# Substitutions in a minibinder against an N-acetyltransferase domain-containing protein

The target was an N-acetyltransferase domain-containing protein.

Target sequence: MKNQPRTLPAAPVRLAGQNIVLREWDEADIPALIEMYDDPEIDRWTPVPSPFDAEAARAYLGRAREARAEGRRVQLAITADGGQPQGEVLIWWDDLDDRDIELAYGVGSRFRRRGLASAAVTVATGYALQHCGARRVLLRIEADNAPSAAVARSAGFAPTTDEPVAREAKGRRVLLRTWGHGNGEPAP

Starting minibinder: MITLEDLKKLSVEEAKELAARLLRENGLKDFKLTPIPLFRPSERVAKAFFVKTADGIAGTLYLRKSSDGSIKVAYRTSNPDFEDQYIPAEIN

Predicted structure:
């Protein structure tokens, strides 16, 4: 009997709050995805391929659409009002403990330092807790990624006592500290 | 029925053999498993491995307890260029 992963709700996702709107991607967004992800800083901290051209962006959306349809992952554009994408937030059930939801995010370089990442994480956390039923929400952050740690703190996340998570990305192995929000183990 | 504690008592080599068998039963064939050390006790995860296939897909495998109480294999690629092609296997 094959293992069935826990799924996210099938209903289309559009979330408003924190002066932003999170919405699902569509084909018209490809230029914004290219601009956002064809960036050395994003390349360093994420598994997104480099170079991130139009072919890569179409493949990325195809995988996002398939994962969405199967309930494996929700991927949302960060927008001010539902218009131009300025970043992305990704949502999925944690691989280590499927009572928890993990988030990942990225903000395009020209939209940084405006609180978008923290706002998006806050809005997505609400969705994960209230609509998905997550026990807690997690961010996995490499120790030397100070900008991401600052976003986590701003969104009310704190480091947990969980074992650091080892992952392989772009030919190197990285160690990620877990940050948590919600009714999991009490954090400091 | 295999428990999380049973899995924790396996040697790394025994756990690797179990993980490899479960991956093969779920259609993955040419791969290598590399143990990931776990230094702290976990109430959910017994063993972890990096997985690399001959065709270059890289991922992470966990032998862990699921929210429904069953023991499962969770495997996901960490490379966004590849589709998530593997469904976690259940250990009965």
């Amino acid at each position: 009997m094959k293992n069935q992963p826990r799924t996210l709700p099938a209903a289309p996702v559009r979330l408003a709050g924190q002066n932003i709107v999170l919405r699902e991607w569509d084909e018209a967004d490809i230029p914004a995805l290219i601009e956002m992800y064809d960036d050395p800083e994003i390349d360093r901290w994420t598994p997104v391929p480099s170079p991130f051209d139009a072919e890569a962006a179409r493949a990325y959306l195809g995988r996002a659409r398939e994962a969405r349809a199967e309930g494996r992952r929700v991927q949302l554009a960060i927008t001010a009002d539902g218009g131009q994408p300025q970043g992305e937030v990704l949502i999925w059930w944690d691989d280590l403990d499927d009572r928890d939801i993990e988030l990942a995010y990225g903000v395009g370089s020209r939209f940084r330092r405006r609180g978008l990442a923290s706002a998006a994480v806050t809005v997505a956390t609400g969705y994960a807790l209230q609509h998905c039923g997550a026990r807690r929400v997690l961010l996995r952050i490499e120790a030397d990624n100070a900008p991401s740690a600052a976003v986590a703190r701003s969104a009310g996340f704190a480091p947990t006592t969980d074992e650091p998570v080892a992952r392989e990305a772009k030919g190197r192995r990285v160690l990620l500290r877990t940050w948590g929000h919600g009714n999991g183990e009490p954090a400091p | 029925m295999i428990t999380l504690e049973d899995l924790k008592k396996l040697s790394v080599e025994e756990a690797k053999e179990l993980a490899a068998r479960l991956l093969r039963e779920n259609g993955l064939k040419d791969f290598k498993l590399t143990p990931i050390p776990l230094f702290r006790p976990s109430e959910r995860v017994a063993k972890a491995f990096f997985v690399k296939t001959a065709d270059g897909i890289a991922g992470t495998l966990y032998l862990r307890k699921s929210s429904d109480g069953s023991i499962k294999v969770a495997y996901r690629t960490s490379n966004p260029d590849f589709e998530d092609q593997y469904i976690p296997a259940e250990i009965n």

All structures and changes in binding were predicted computationally, and none was measured experimentally.

## The binder's strands and neighbouring loops

The first mutant changed binder tyrosine 62 to glutamate, alanine 74 to glycine and leucine 38 to valine. It underperformed the starting design severely in silico and could not be placed reliably on the target. Tyr62 had rested against target Asp95 and Leu96, so glutamate may have replaced useful packing with charge repulsion, although its effect was not isolated.

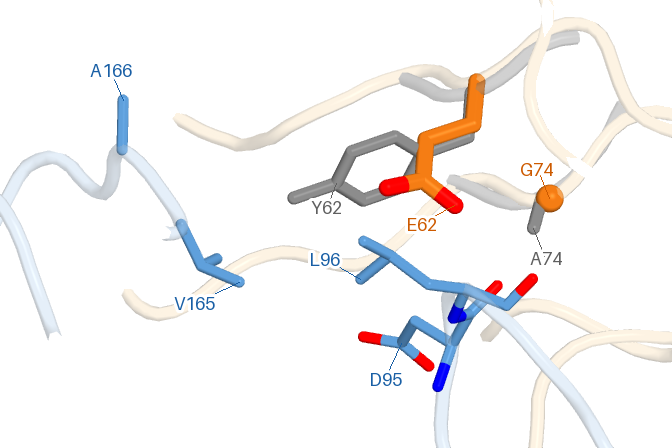
Tyrosine 62 to glutamate and alanine 74 to glycine near target Asp95 and Leu96, with old side chains gray, new ones orange and target residues blue. Dashes in these pictures mark polar contacts in a single prediction; some don't hold up in repeat predictions, and the text doesn't count them.

Changing lysine 72 to arginine left predicted binding about the same, and the starting design was retained. Arginine kept this strand position's contact with target Asn3 and added a hydrogen bond to the backbone of Gln4, while binder Ser66 lost its bond to target Asp98.

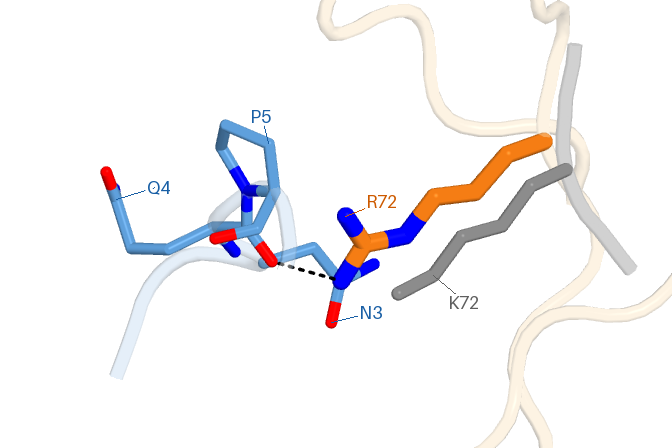
Lysine 72 to arginine beside target Asn3, Gln4 and Pro5.

Combining arginine 40 to glycine, arginine 64 to serine and glutamate 90 to methionine caused a large predicted loss, with no dependable model of the complex. The original residues had met target Glu163, Asp98 and Asn3, respectively. Serine is probably too short to reach Asp98, with which Arg64 had formed a salt bridge, but any of the substitutions could have contributed.

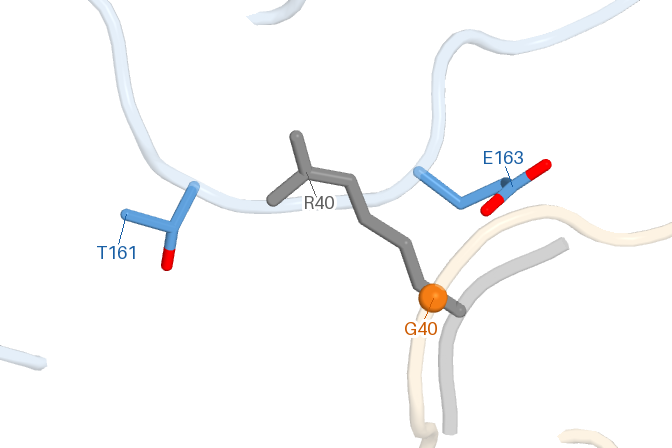
Arginine 40 to glycine near target Thr161 and Glu163.

A mutant carrying phenylalanine 50 to serine, lysine 72 to glutamate and aspartate 81 to threonine was expected to be a much weaker binder, and its placement was uncertain. The ring of Phe50 had lain against target Ala166, Arg167, Glu168 and Arg173. A small, polar serine could hardly cover that surface, which offered one possible explanation.

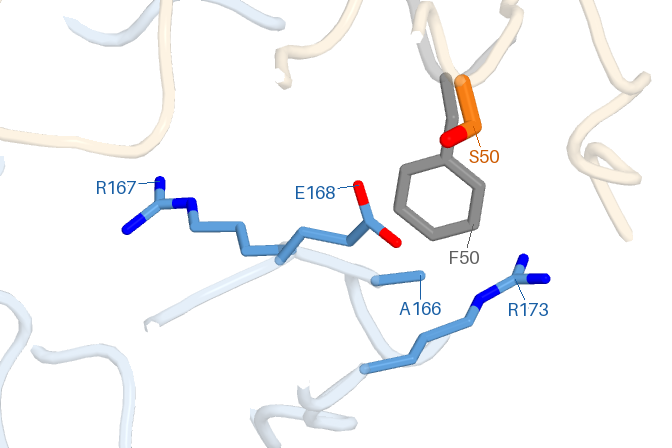
Phenylalanine 50 to serine beside target Ala166, Arg167, Glu168 and Arg173.

Alanine 74 to valine outperformed the starting design in silico and gave the new best design so far. Valine generally suits a strand such as this one, but both side chains only grazed target Asp95, so the contacts did not explain the gain.

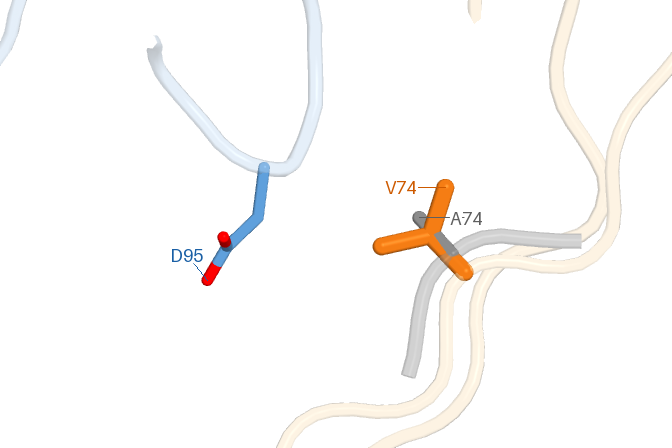
Alanine 74 to valine near target Asp95.

On the Val74 background, phenylalanine 50 to tyrosine, serine 78 to lysine and aspartate 81 to glycine together produced a large predicted loss and no credible binding mode. Ser78 and Asp81 had only brushed target Glu168 and Arg63, respectively. The added hydroxyl at position 50 or the long lysine may have crowded the target's surface around Glu168.

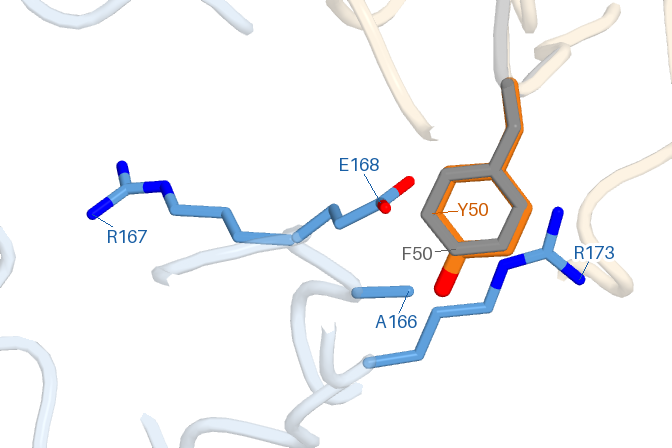
Phenylalanine 50 to tyrosine beside target Ala166, Arg167, Glu168 and Arg173.

The next mutant joined arginine 44 to lysine, phenylalanine 50 to serine and phenylalanine 82 to glutamine. It greatly underperformed the best design so far in silico, with no trustworthy placement. Losing the Phe50 ring was again a plausible cause, but it could not be separated from removing Phe82, near target Arg63, or Arg44, which had paired with target Asp97.

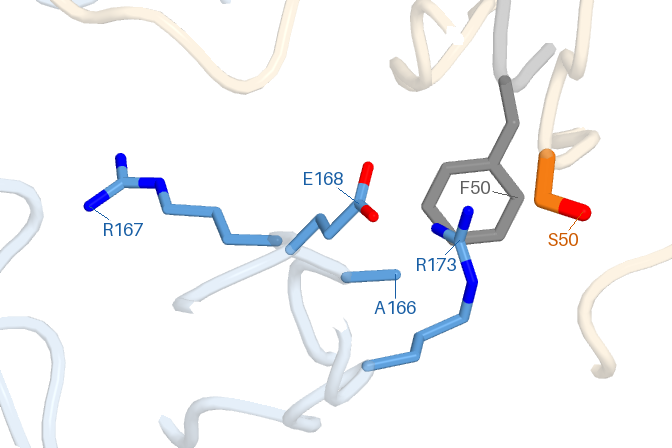
Phenylalanine 50 to serine, shown with target Ala166 to Glu168 and Arg173.

## The loop facing target Arg63 and the interface margins

Aspartate 81 to glycine, made alone, gave a large predicted gain and was carried forward with Val74. Where aspartate had scarcely reached target Arg63, the glycine backbone formed a hydrogen bond to it. Nearby, binder Asn79 settled against target Thr46 and Pro47, and binder Pro80 against target Arg73. Glycine allows backbone angles that other residues disfavour, which probably let the loop fit more closely. Its earlier companions had evidently masked this benefit.

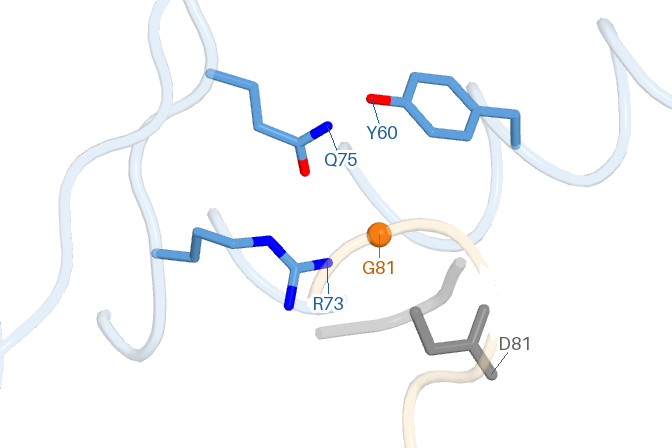
Aspartate 81 to glycine, shown with target Tyr60, Arg73 and Gln75.

Arginine 40 to lysine was neutral in silico and was not adopted at this step. Lysine preserved the positive charge, the hydrogen bonds to target Thr161 and Glu163, and the packing against Glu163.

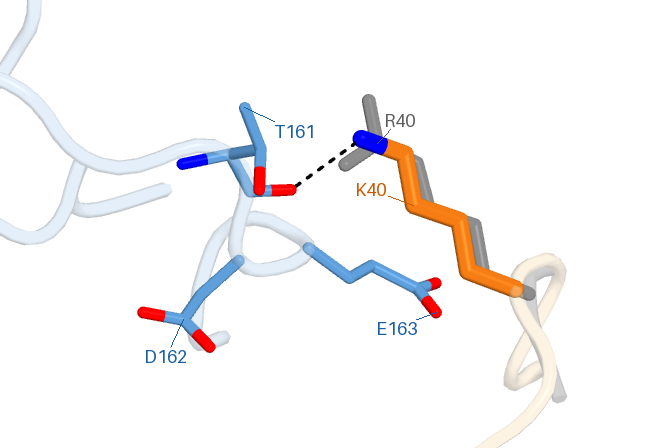
Arginine 40 to lysine beside target Thr161, Asp162 and Glu163.

Glutamate 43 to phenylalanine, phenylalanine 82 to tyrosine and asparagine 92 to tyrosine were together expected to give a far weaker binder, and no reliable complex emerged. In the best design so far, positions 43 and 92 made no lasting contact, whereas Phe82 nestled among target Tyr37, Thr46, Pro47, Val48 and Tyr60. This largely nonpolar pocket may accommodate a hydroxyl poorly, though Tyr82 was never tested alone.

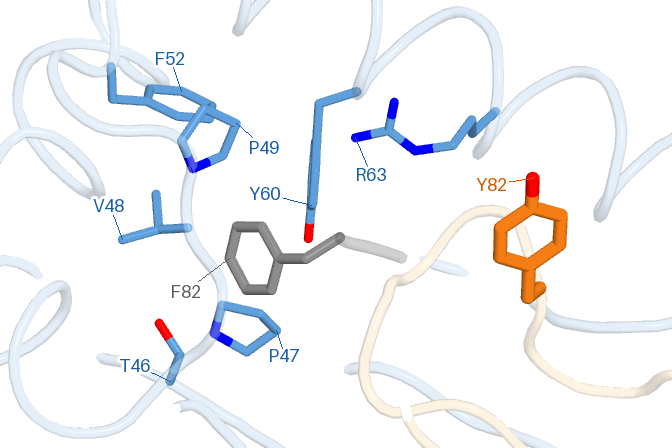
Phenylalanine 82 to tyrosine among target Thr46, Pro47, Val48 and Tyr60.

Asparagine 26 to glutamine, in a binder helix, led to a predicted loss. A marginal contact with target Asn3 disappeared, and binder Asn79 and Phe82 lost their packing against target Thr46. The contacts did not reveal why so modest a substitution mattered.

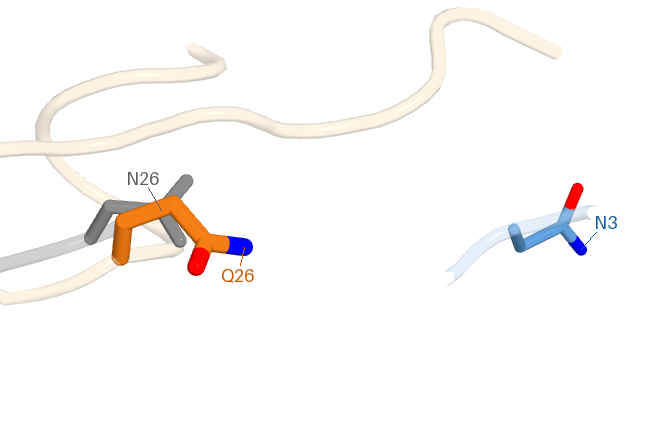
Asparagine 26 to glutamine near target Asn3.

With glycine 81 changed to glutamate, the binder underperformed heavily in silico. It shifted on the target, losing the backbone hydrogen bond to Arg63 and the neighbouring contacts that had arrived with glycine. Both acidic residues thus fared far worse than glycine here, suggesting that bulk, negative charge or reduced backbone freedom hindered the loop.

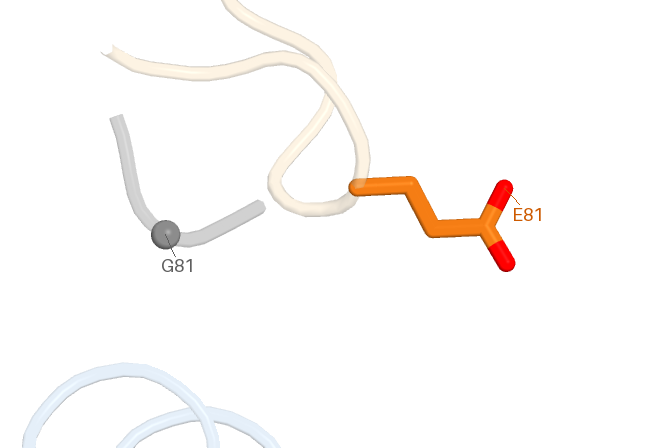
Glycine 81 to glutamate, with no target residue near enough to be drawn.

## Contacts around target Asp95 to Arg99 and Thr161 to Gly171

Arginine 40 to lysine, threonine 60 to asparagine and lysine 72 to arginine jointly outperformed the best design so far in silico, and all were kept. Lys40 maintained the existing contacts. Asn60 stayed against target Arg167 and added a hydrogen bond to the backbone of Ala166, while binder Arg72 bonded to the backbone of target Asn3 and Gln4. The substitutions at 40 and 72 had each been neutral alone, making Asn60 a plausible contributor, but a combined effect remained possible.

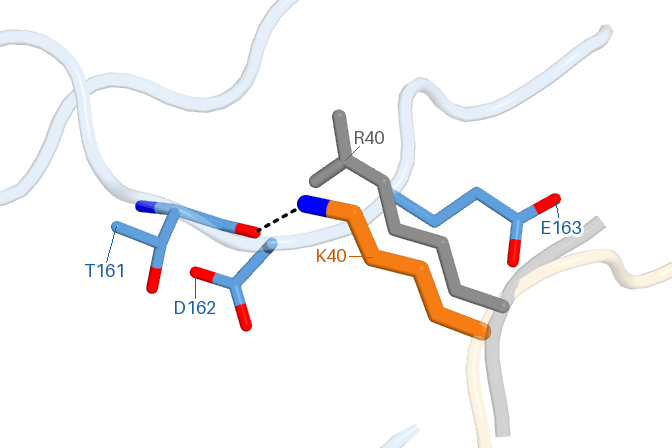
Arginine 40 to lysine in the combined mutant, beside target Thr161 to Glu163.

Predicted binding was essentially unchanged by arginine 44 to asparagine, which was set aside. The binder loop gave up packing against target Asp97 and hydrogen bonds to Thr161 and Glu163. Relief of repulsion from target Arg99, and a new bond from binder Arg76 to the backbone of target Trp93, may have compensated.

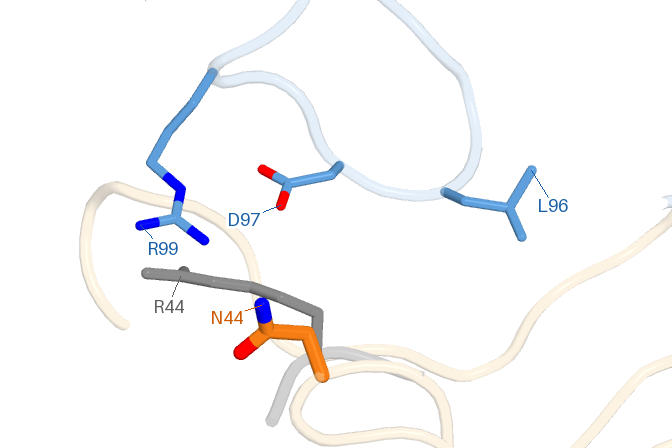
Arginine 44 to asparagine near target Leu96, Asp97 and Arg99.

Lysine 52 to asparagine, arginine 64 to tryptophan and serine 78 to histidine together brought a large predicted loss. Asn52 hydrogen-bonded to target Glu168 and Trp64 leaned on target Asp98, but the salt bridges to those residues were gone. Although His78 added packing against target Arg167 and Glu168, the result suggested that neutral contacts were poor replacements for charge pairing.

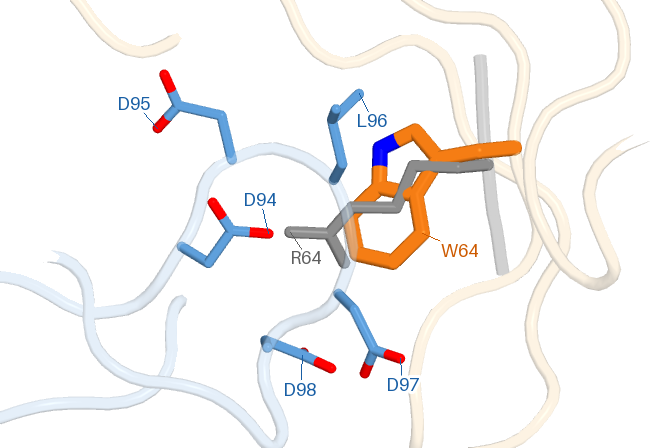
Arginine 64 to tryptophan beside target Asp94 to Asp98.

The single substitution of arginine 64 to methionine was expected to yield a weaker binder. Methionine lay against target Leu96 but could supply neither the salt bridge to Asp98 nor the hydrogen bond to the backbone of Asp95. This supported the inference that the acidic target loop prefers a positively charged hydrogen-bond donor.

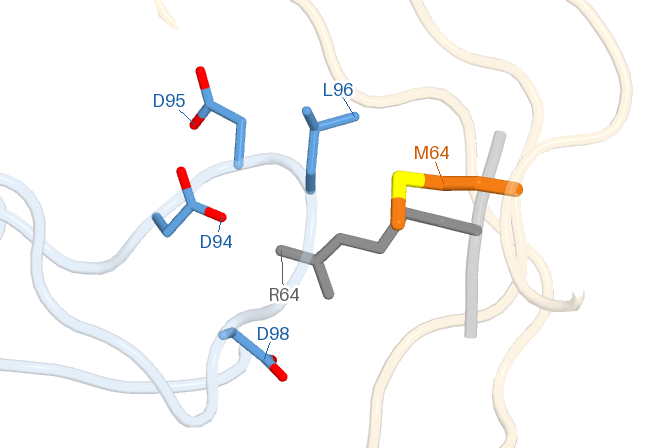
Arginine 64 to methionine near target Asp95, Leu96 and Asp98.

Alanine 58 to glutamate performed on a par with the best design so far in silico and was not kept. The longer side chain hydrogen-bonded to the backbone of target Lys170 and Gly171. However, it also placed negative charge beside target Glu168, which lost its salt bridge to binder Lys52, so the effects may have cancelled.

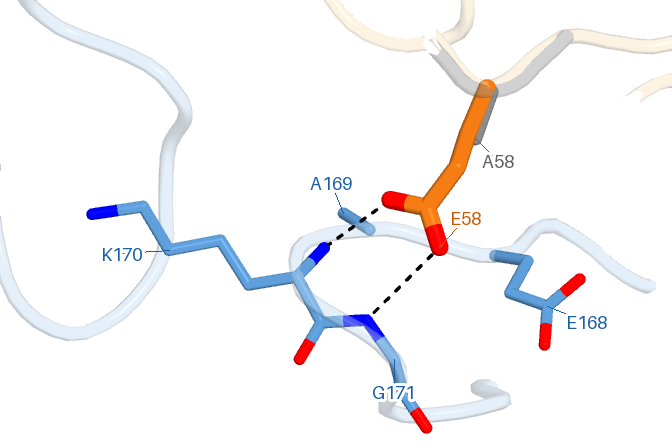
Alanine 58 to glutamate beside target Glu168, Ala169, Lys170 and Gly171.

## The interface as a whole

The best design overall carried Lys40, Asn60, Arg72, Val74 and Gly81, and was expected to be a much stronger binder than the starting design.

Final sequence: MITLEDLKKLSVEEAKELAARLLRENGLKDFKLTPIPLFKPSERVAKAFFVKTADGIAGNLYLRKSSDGSIRVVYRTSNPGFEDQYIPAEIN

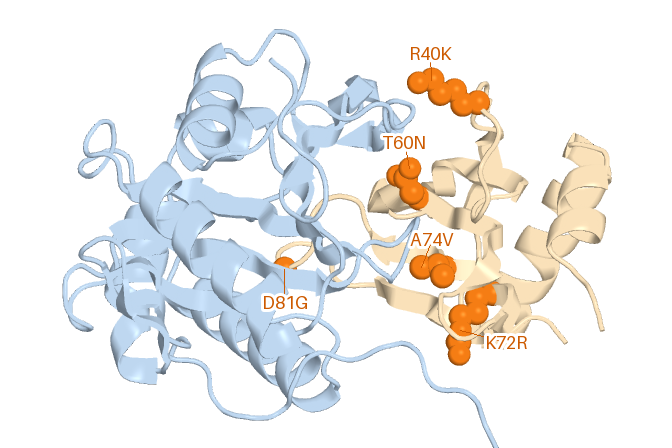
The final complex, with the target pale blue, the binder pale orange and side chains that differ from the start as orange spheres.

The predictions most clearly favoured glycine at binder position 81, against target Arg63, valine at 74, and arginine at 64, facing target Asp95 and Asp98. Combined mutants pointed more tentatively to phenylalanine at 50, over target Ala166 and Arg167, and at 82, in the pocket lined by target Tyr37, Pro47, Val48 and Tyr60. They were also consistent with a preference for tyrosine at 62, lysine at 52 opposite target Glu168, and side chains at 60 and 72 able to hydrogen-bond to the target's backbone.

Binder positions 40, 44 and 58 tolerated the single substitutions tried. The predictions disfavoured acidic residues at 81, uncharged replacements for Arg64, glutamine at 26 and, less certainly, more polar replacements for Phe50 or Phe82.